The starting design is a nanobody that rests its three CDR loops against thioredoxin from Pseudomonadota, covering a strand and the helices beside it. All structures here are computed, and computation rather than experiment decides whether a mutation helps binding, harms it or leaves it alone.

Target: MAVVTLTKENFKETIENNAFVIVDFWAPWCDPCVAFTPTFEAAAAKNPDIVFGMVNTETDPEISDYFEVKQIPGLLVIRERAGIHAQVGEIGAPALDEIIKWAREFDMTAVREYYKAEDGKQ

Starting nanobody: QVQLVESGGGLVQPGGSLRLSCAASGFIISMNVMTWVRQAPGKGPEWIAVITVWRPYSRTDSTKGRFTISRDNAKNTLYLQMTSLKPEDTALYYCAKMGVKPYDPDYRGPGTQVTVSS

This is the structural model for those sequences.
């Protein structure tokens, strides 16, 4: 499955329509970010139930500003419209695989109770 | 090694206010889902408030607007602002880093006692 390009136009819809999204924050001048892309794409191919999205922080700084991403490469793990983990710095395929496994097992109960109350207002 | 240390509890009269603090070390609180949990004698643990990595100002208030969770990322510290305290709020309050196992004792602090009494 191909990685999704995330922009200010499609980011909100992507998060709202997909229960599991992993976001890679990158820039063309960031050599470690570019080196990470094959690892990210391989994870997307292995995990077709997860949306793997890439935000170019040079073209869409509004998204990185919103999430207060101050360092790249950055990774944000989102389940059911909630950020459950963020990470900065270069990681390899084994570390990414462990993050994905952990995220699948993450107990969403407390988060769901929160959003049940808040969603009733919006 | 993950460490969480709560403070700010004590004895307070009904209607009073307290601010609980939770100092974290060994991990970054802004990169994780954090909670406040309370446990009254003879009762099971109860999630009071949740703050997530995403949705700035993520606030959870299972106490009908009286409790507000927040964090100070520079101090790596989590807060619970409690107002309009009632006797039924008497409990041990602890902060926790959420993960795979609910109420995991390896990812919580020892707690701070809040006692609401005349």
């Amino acid at each position: 499955m191909a990685v999704v390009t995330l922009t200010k136009e499609n980011f909100k819809e992507t998060i709202e329509n997909n229960a599991f999204v992993i976001v890679d924050f990158w820039a063309p001048w960031c050599d470690p970010c570019v080196a990470f892309t094959p690892t990210f794409e391989a994870a997307a191919a292995k995990n077709p139930d997860i949306v793997f999205g890439m935000v170019n922080t040079e073209t869409d700084p509004e998204i990185s500003d919103y999430f207060e991403v101050k360092q790249i490469p950055g990774l944000l793990v989102i389940r059911e419209r909630a950020g459950i983990h963020a990470q900065v710095g270069e990681i390899g395929a084994p570390a990414l695989d462990e993050i994905i496994k952990w995220a699948r097992e993450f107990d969403m109960t407390a988060v769901r109770e929160y959003y049940k109350a808040e969603d009733g207002k919006q | 090694q993950v460490q969480l240390v709560e403070s700010g509890g004590g004895l307070v009269q009904p209607g009073g206010s307290l601010r609980l603090s939770c100092a974290a070390s060994g991990f970054i609180i802004s990169m994780n889902v954090m909670t406040w949990v309370r446990q009254a004698p003879g009762k099971g643990p109860e999630w009071i408030a949740v703050i997530t990595v995403w949705r700035p100002y993520s606030r959870t208030d299972s106490t009908k607007g009286r409790f507000t969770i927040s964090r100070d990322n520079a101090k790596n510290t989590l807060y619970l602002q409690m107002t309009s305290l009632k006797p039924e709020d008497t409990a041990l309050y602890y902060c926790a880093k959420m993960g795979v196992k609910p109420y995991d004792p390896d990812y919580r602090g020892p707690g701070t006692q809040v006692t609401v009494s005349s």

Numbering runs sequentially along each chain, not by an antibody scheme. Binder M31 and V53 form backbone hydrogen bonds with the target strand, at A86 and G83 respectively. Binder W54 lies among target I15, Y66, F67 and I78, while CDR3 meets the target from W102 to D107. Each candidate is compared with the template, the best design so far, which is initially this one.

T52->Q, in CDR2, scores far below the template. The threonine fits against target A82 and V111, whereas the glutamine variant cannot be placed reliably. A longer polar side chain may simply lack room here.

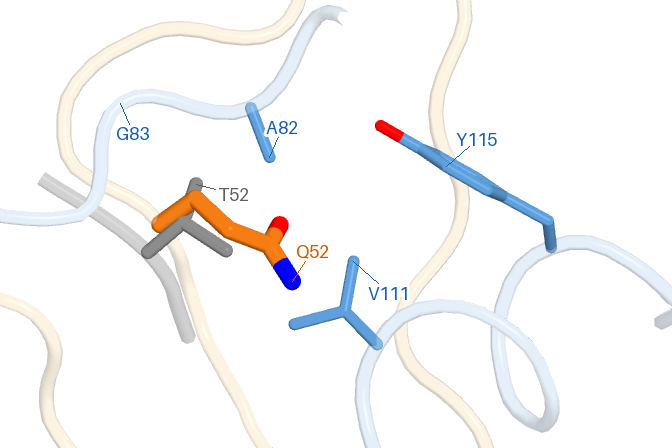
T52->Q near target A82, G83, V111 and Y115, with the old side chain gray, the new one orange and target residues blue. Only one of the repeated predictions is pictured each time, with dashes for its possible hydrogen bonds; only those that persist from model to model count as bonds in the text.

For V53->A, also in CDR2, the predicted effect is strongly negative. Alanine keeps the backbone bond to target G83, but where valine covers G83, I84 and H85, it leans only on H85. Binder W54 also shifts away from target I15 and Y66, so valine's branches may both cover the strand and position its neighbour.

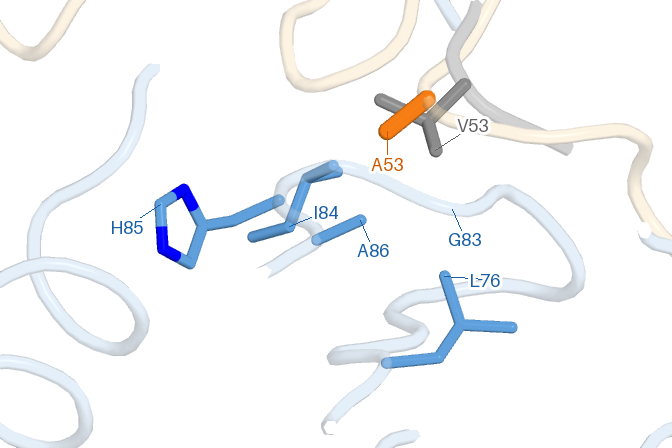
V53->A beside target G83, I84 and H85.

M31->N, in CDR1, makes the nanobody more likely to bind, by the model. Asparagine retains the backbone bond to target A86 and gives up methionine's contact with V88. Elsewhere, binder S62, K64 and M98 reach target Y115, Y114 and A110. The local contacts do not explain the gain, though the wider adjustment might. This candidate becomes the template.

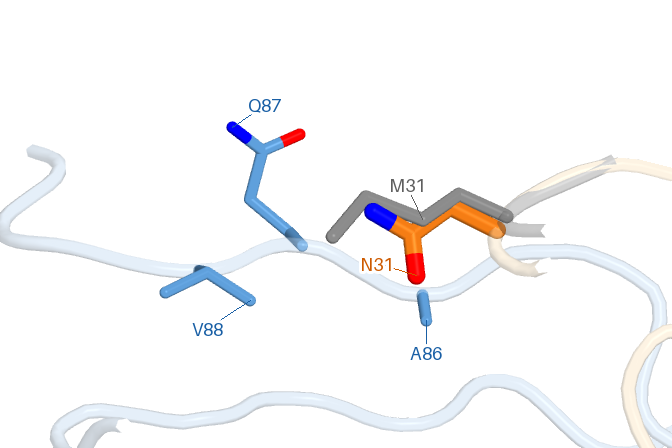
M31->N beside target A86, Q87 and V88.

The CDR2 mutation R55->M scores below the template. Both side chains touch target A82 and Y115, but uncharged methionine cannot keep arginine's salt bridge to target D119, a plausible cost in this pose.

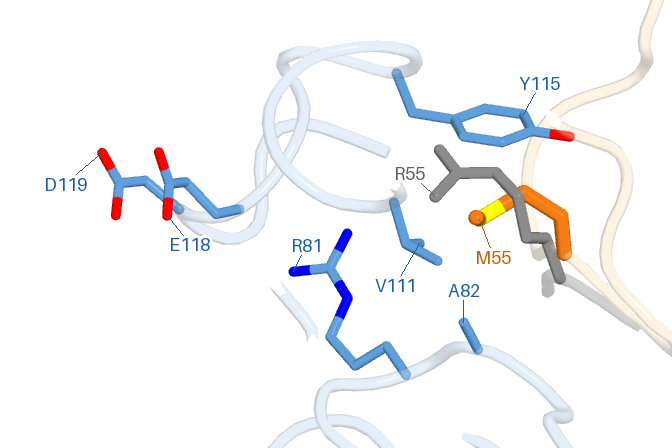
R55->M with target A82, Y115 and D119.

T52->V has a positive predicted effect. Valine has nearly threonine's shape, with a methyl replacing the hydroxyl, and it adds target Y115 to the contacts with A82 and V111. Binder W54 also gains a hydrogen bond to the backbone of target Y66. This largely nonpolar niche seems to prefer a compact hydrophobic residue. V52 joins N31 in the template.

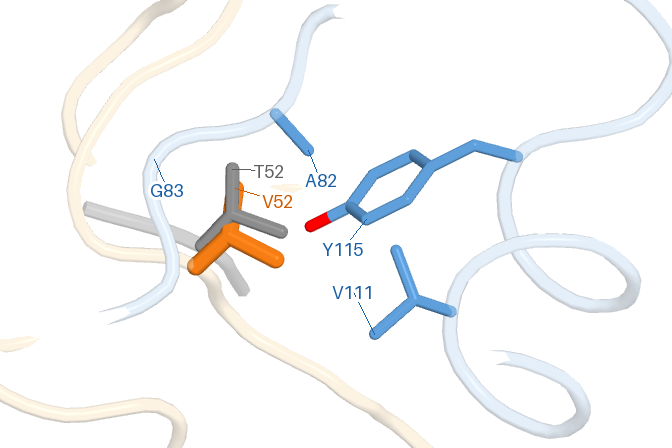
T52->V among target A82, V111 and Y115.

Together, N31->S and V52->T leave the design less likely to bind, by the model. Serine holds on to target A86 and adds a backbone hydrogen bond to H85. Threonine keeps target V111 but loses A82 and Y115, and the bond from binder W54 to target Y66 disappears. The losses point toward position 52, although the pair does not separate the two effects.

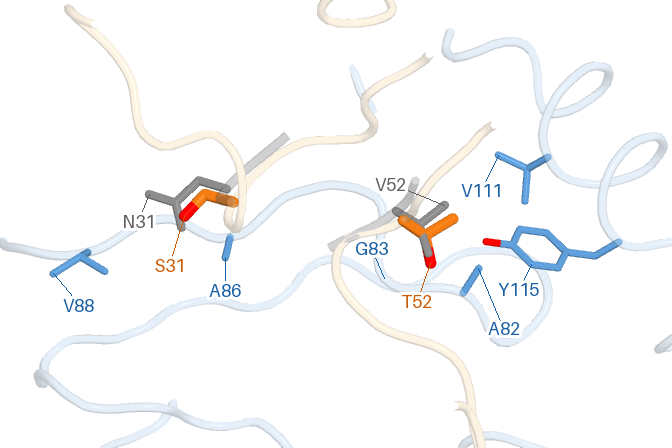
N31->S and V52->T with target A82, A86, V111 and Y115.

Y57->H, in CDR2, scores level with the template, which keeps its tyrosine. Neither ring makes lasting contact with the target, so the exchange probably has little to alter.

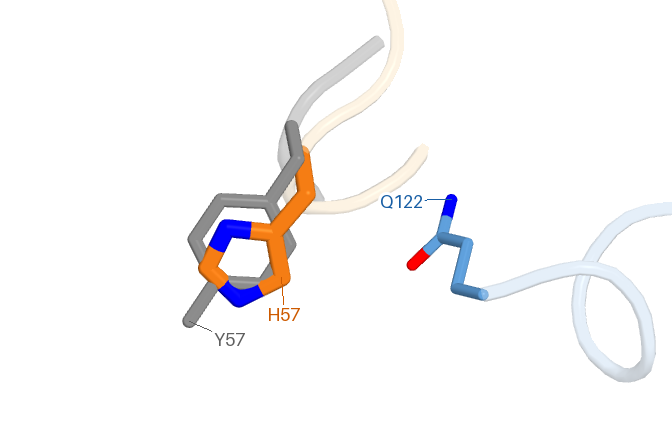
Y57->H shown with target Q122.

Combining N31->W with V100->W in CDR3 has a strongly negative predicted effect. Binder W31 extends its reach to target Q87 and V88. Binder W100, however, keeps only target E105, losing valine's contacts with W102 and F106 and its backbone bond to D107. The large ring may unseat CDR3, though either mutation could contribute.

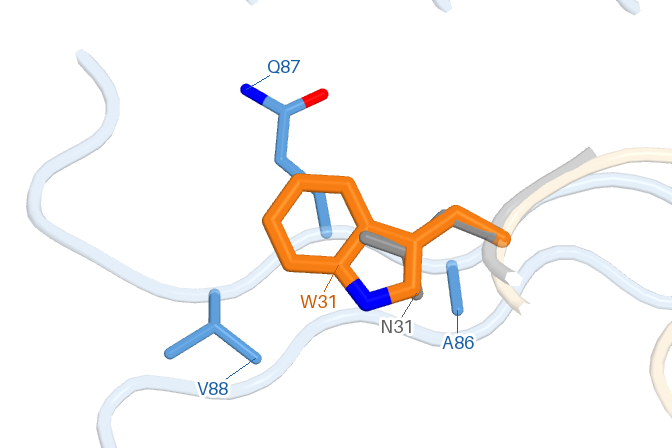
N31->W beside target A86, Q87 and V88.

The candidate carrying V52->T and, in CDR3, D106->E scores below the template. Either acidic residue only grazes target W102. Threonine again loses target Y115, and binder W54 loses its bond to target Y66, making position 52 the likelier cause.

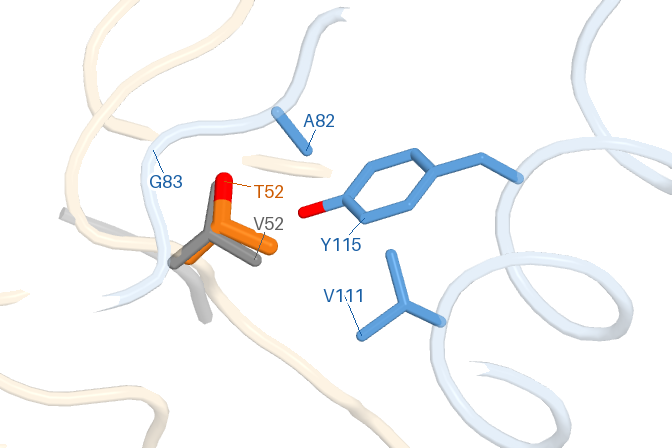
V52->T among target A82, V111 and Y115.

With V50->L in CDR2 and P102->L in CDR3, the predicted effect is neutral. Binder L50 keeps target A110 and Y114 and spreads onto V111 and Y115, but loses a backbone hydrogen bond to Y115. Binder position 102 trades target D107 for A110. Gains and losses may cancel, and the template is unchanged.

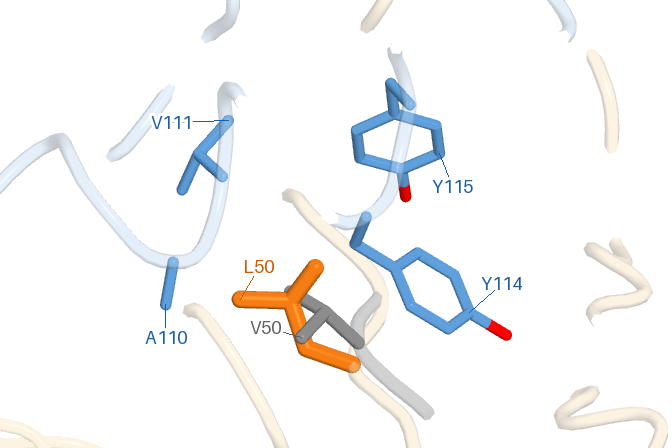
V50->L against target A110, V111, Y114 and Y115.

By the model, V50->D is far less likely to bind. Aspartate still touches target Y114 but loses A110 and the backbone bond to Y115, while binder S62 loses its bond to target Y114. Burying a charge without a partner is costly, which probably explains the poor fit on this hydrophobic helix face.

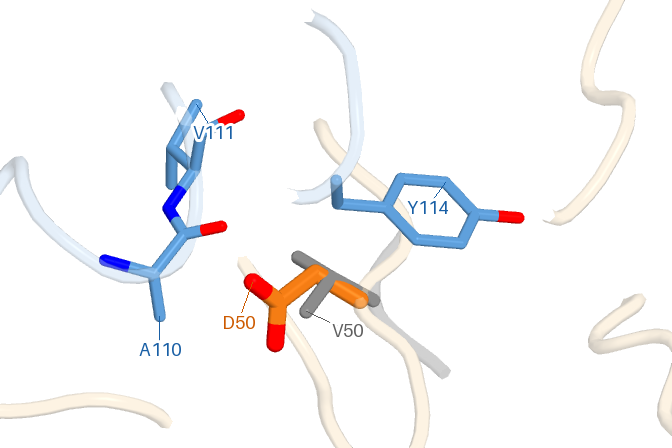
V50->D against target A110, V111 and Y114.

Y57->P with P102->L scores above the template. Proline reaches target Y66, where tyrosine had no steady partner, and position 102 again moves from target D107 to A110. Binder W54 adds target E68, although binder S62 and K64 let go of target Y114. Proline may stiffen CDR2, and leucine may suit the nonpolar alanine, but neither is tested alone. Both enter the template.

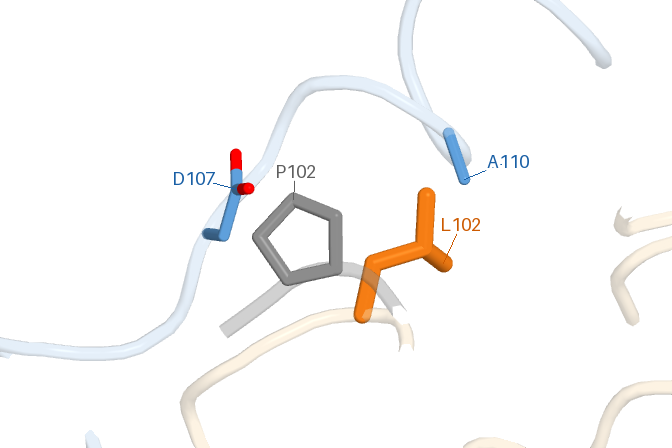
P102->L beside target D107 and A110.

R55->Y with L102->Y is about as likely to bind as the template, by the model, and is not carried forward. Binder Y55 keeps target Y115 and adds A82, while binder Y102 spans target D107, T109 and A110. In exchange, binder W54 loses target I78 and binder V100 loses target F106. Arginine's earlier salt bridge is already absent in this template, which may make it easier to replace.

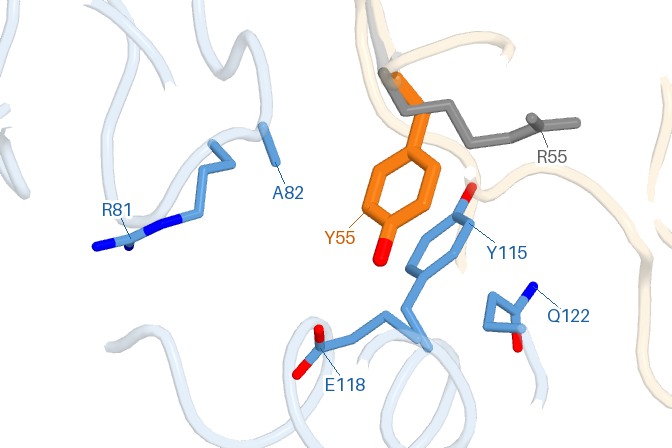
R55->Y with target R81, A82 and Y115.

The predicted effect of W54->F with V100->A is negative. Phenylalanine stays against target Y66 and F67 but misses I15, E68 and I78, and it lacks the ring NH that can bond to the Y66 backbone. Alanine keeps target E105 and the backbone bond to D107 but no longer reaches W102 or F106. Both smaller residues cover less surface, so either may be responsible.

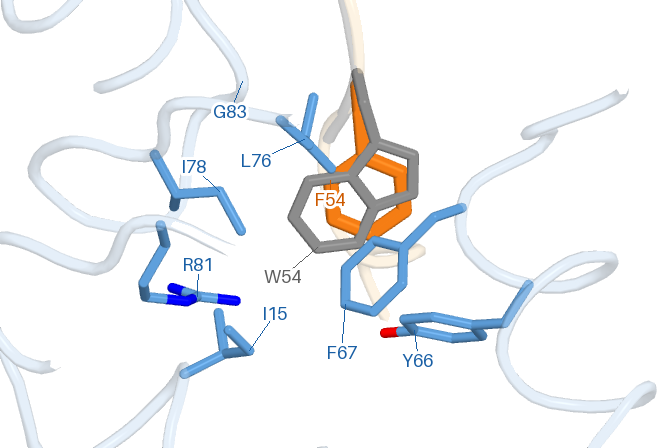
W54->F among target I15, Y66, F67 and I78.

W54->M with R55->W scores far below the template. There, binder W54 fills its hydrophobic pocket and R55 lies against target Y115, but the replacements have no dependable modelled position. Losing the pocket's ring is a reasonable suspicion that the contacts cannot confirm.

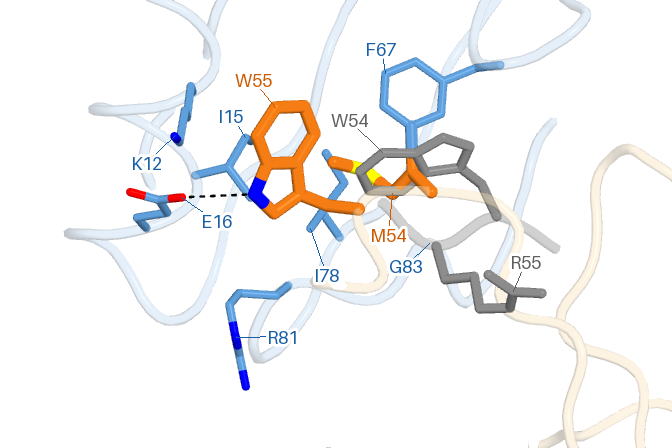
W54->M and R55->W with target I15, F67, I78 and R81.

Applying V52->T and L102->P makes binding less likely, by the model. Threonine still touches target A82, V111 and Y115, but loses the backbone hydrogen bond to Y115 that valine makes in this template. Proline returns from target A110 to D107, and the binder framework loses contacts with target E113 and Y114. Each mutation's share is unresolved.

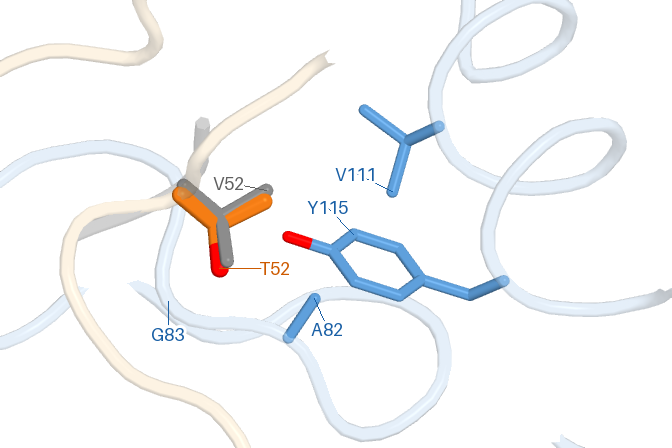
V52->T with target A82, G83, V111 and Y115.

For W54->N with P56->E, both in CDR2, the predicted effect is strongly negative. Asparagine hydrogen bonds with target Y66, R81 and G83 and touches F67 and A82, but leaves I15 and I78 uncovered. Glutamate loses proline's contact with target R81 and finds no steady partner, and binder P57 leaves target Y66. The polar bonds apparently cannot make up for the lost packing.

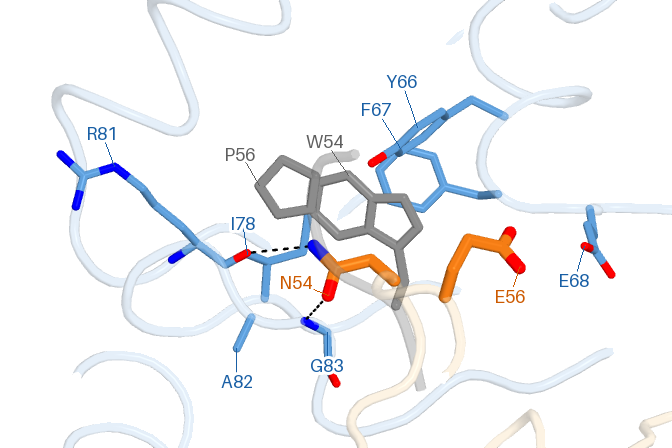
W54->N and P56->E with target Y66, F67, R81 and G83.

The best design overall carries M31->N, T52->V, Y57->P and P102->L. It scores far above the start, and its interface is predicted with confidence.

Its sequence: QVQLVESGGGLVQPGGSLRLSCAASGFIISNNVMTWVRQAPGKGPEWIAVIVVWRPPSRTDSTKGRFTISRDNAKNTLYLQMTSLKPEDTALYYCAKMGVKLYDPDYRGPGTQVTVSS

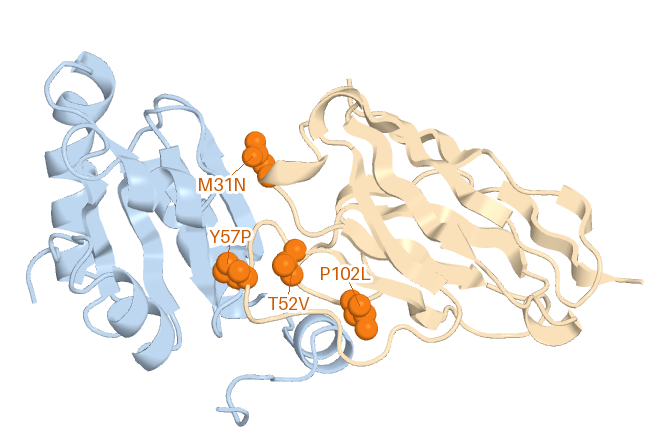
The whole complex, with the target pale blue, the binder pale orange and side chains that differ from the start as orange spheres.

Against this target, the predictions favor a largely hydrophobic CDR2 held by backbone hydrogen bonds. Binder position 54 appears to want tryptophan, reaching across target I15, Y66, F67 and I78, although it is only varied alongside other positions. Valine is preferred at binder 53, over the target strand, and at 52, between target A82, V111 and Y115. Binder 50 suits a nonpolar side chain against target A110 and Y114.

Around that core, the predictions favor binder N31 at target A86, binder V100 against target W102 and F106, and binder P57 and L102 as a pair. They disfavor a negative charge at binder 50, a polar residue at 52 and trimming 53 to alanine, along with methionine at 55 and the combinations that shrink 54 or put tryptophan at both 31 and 100.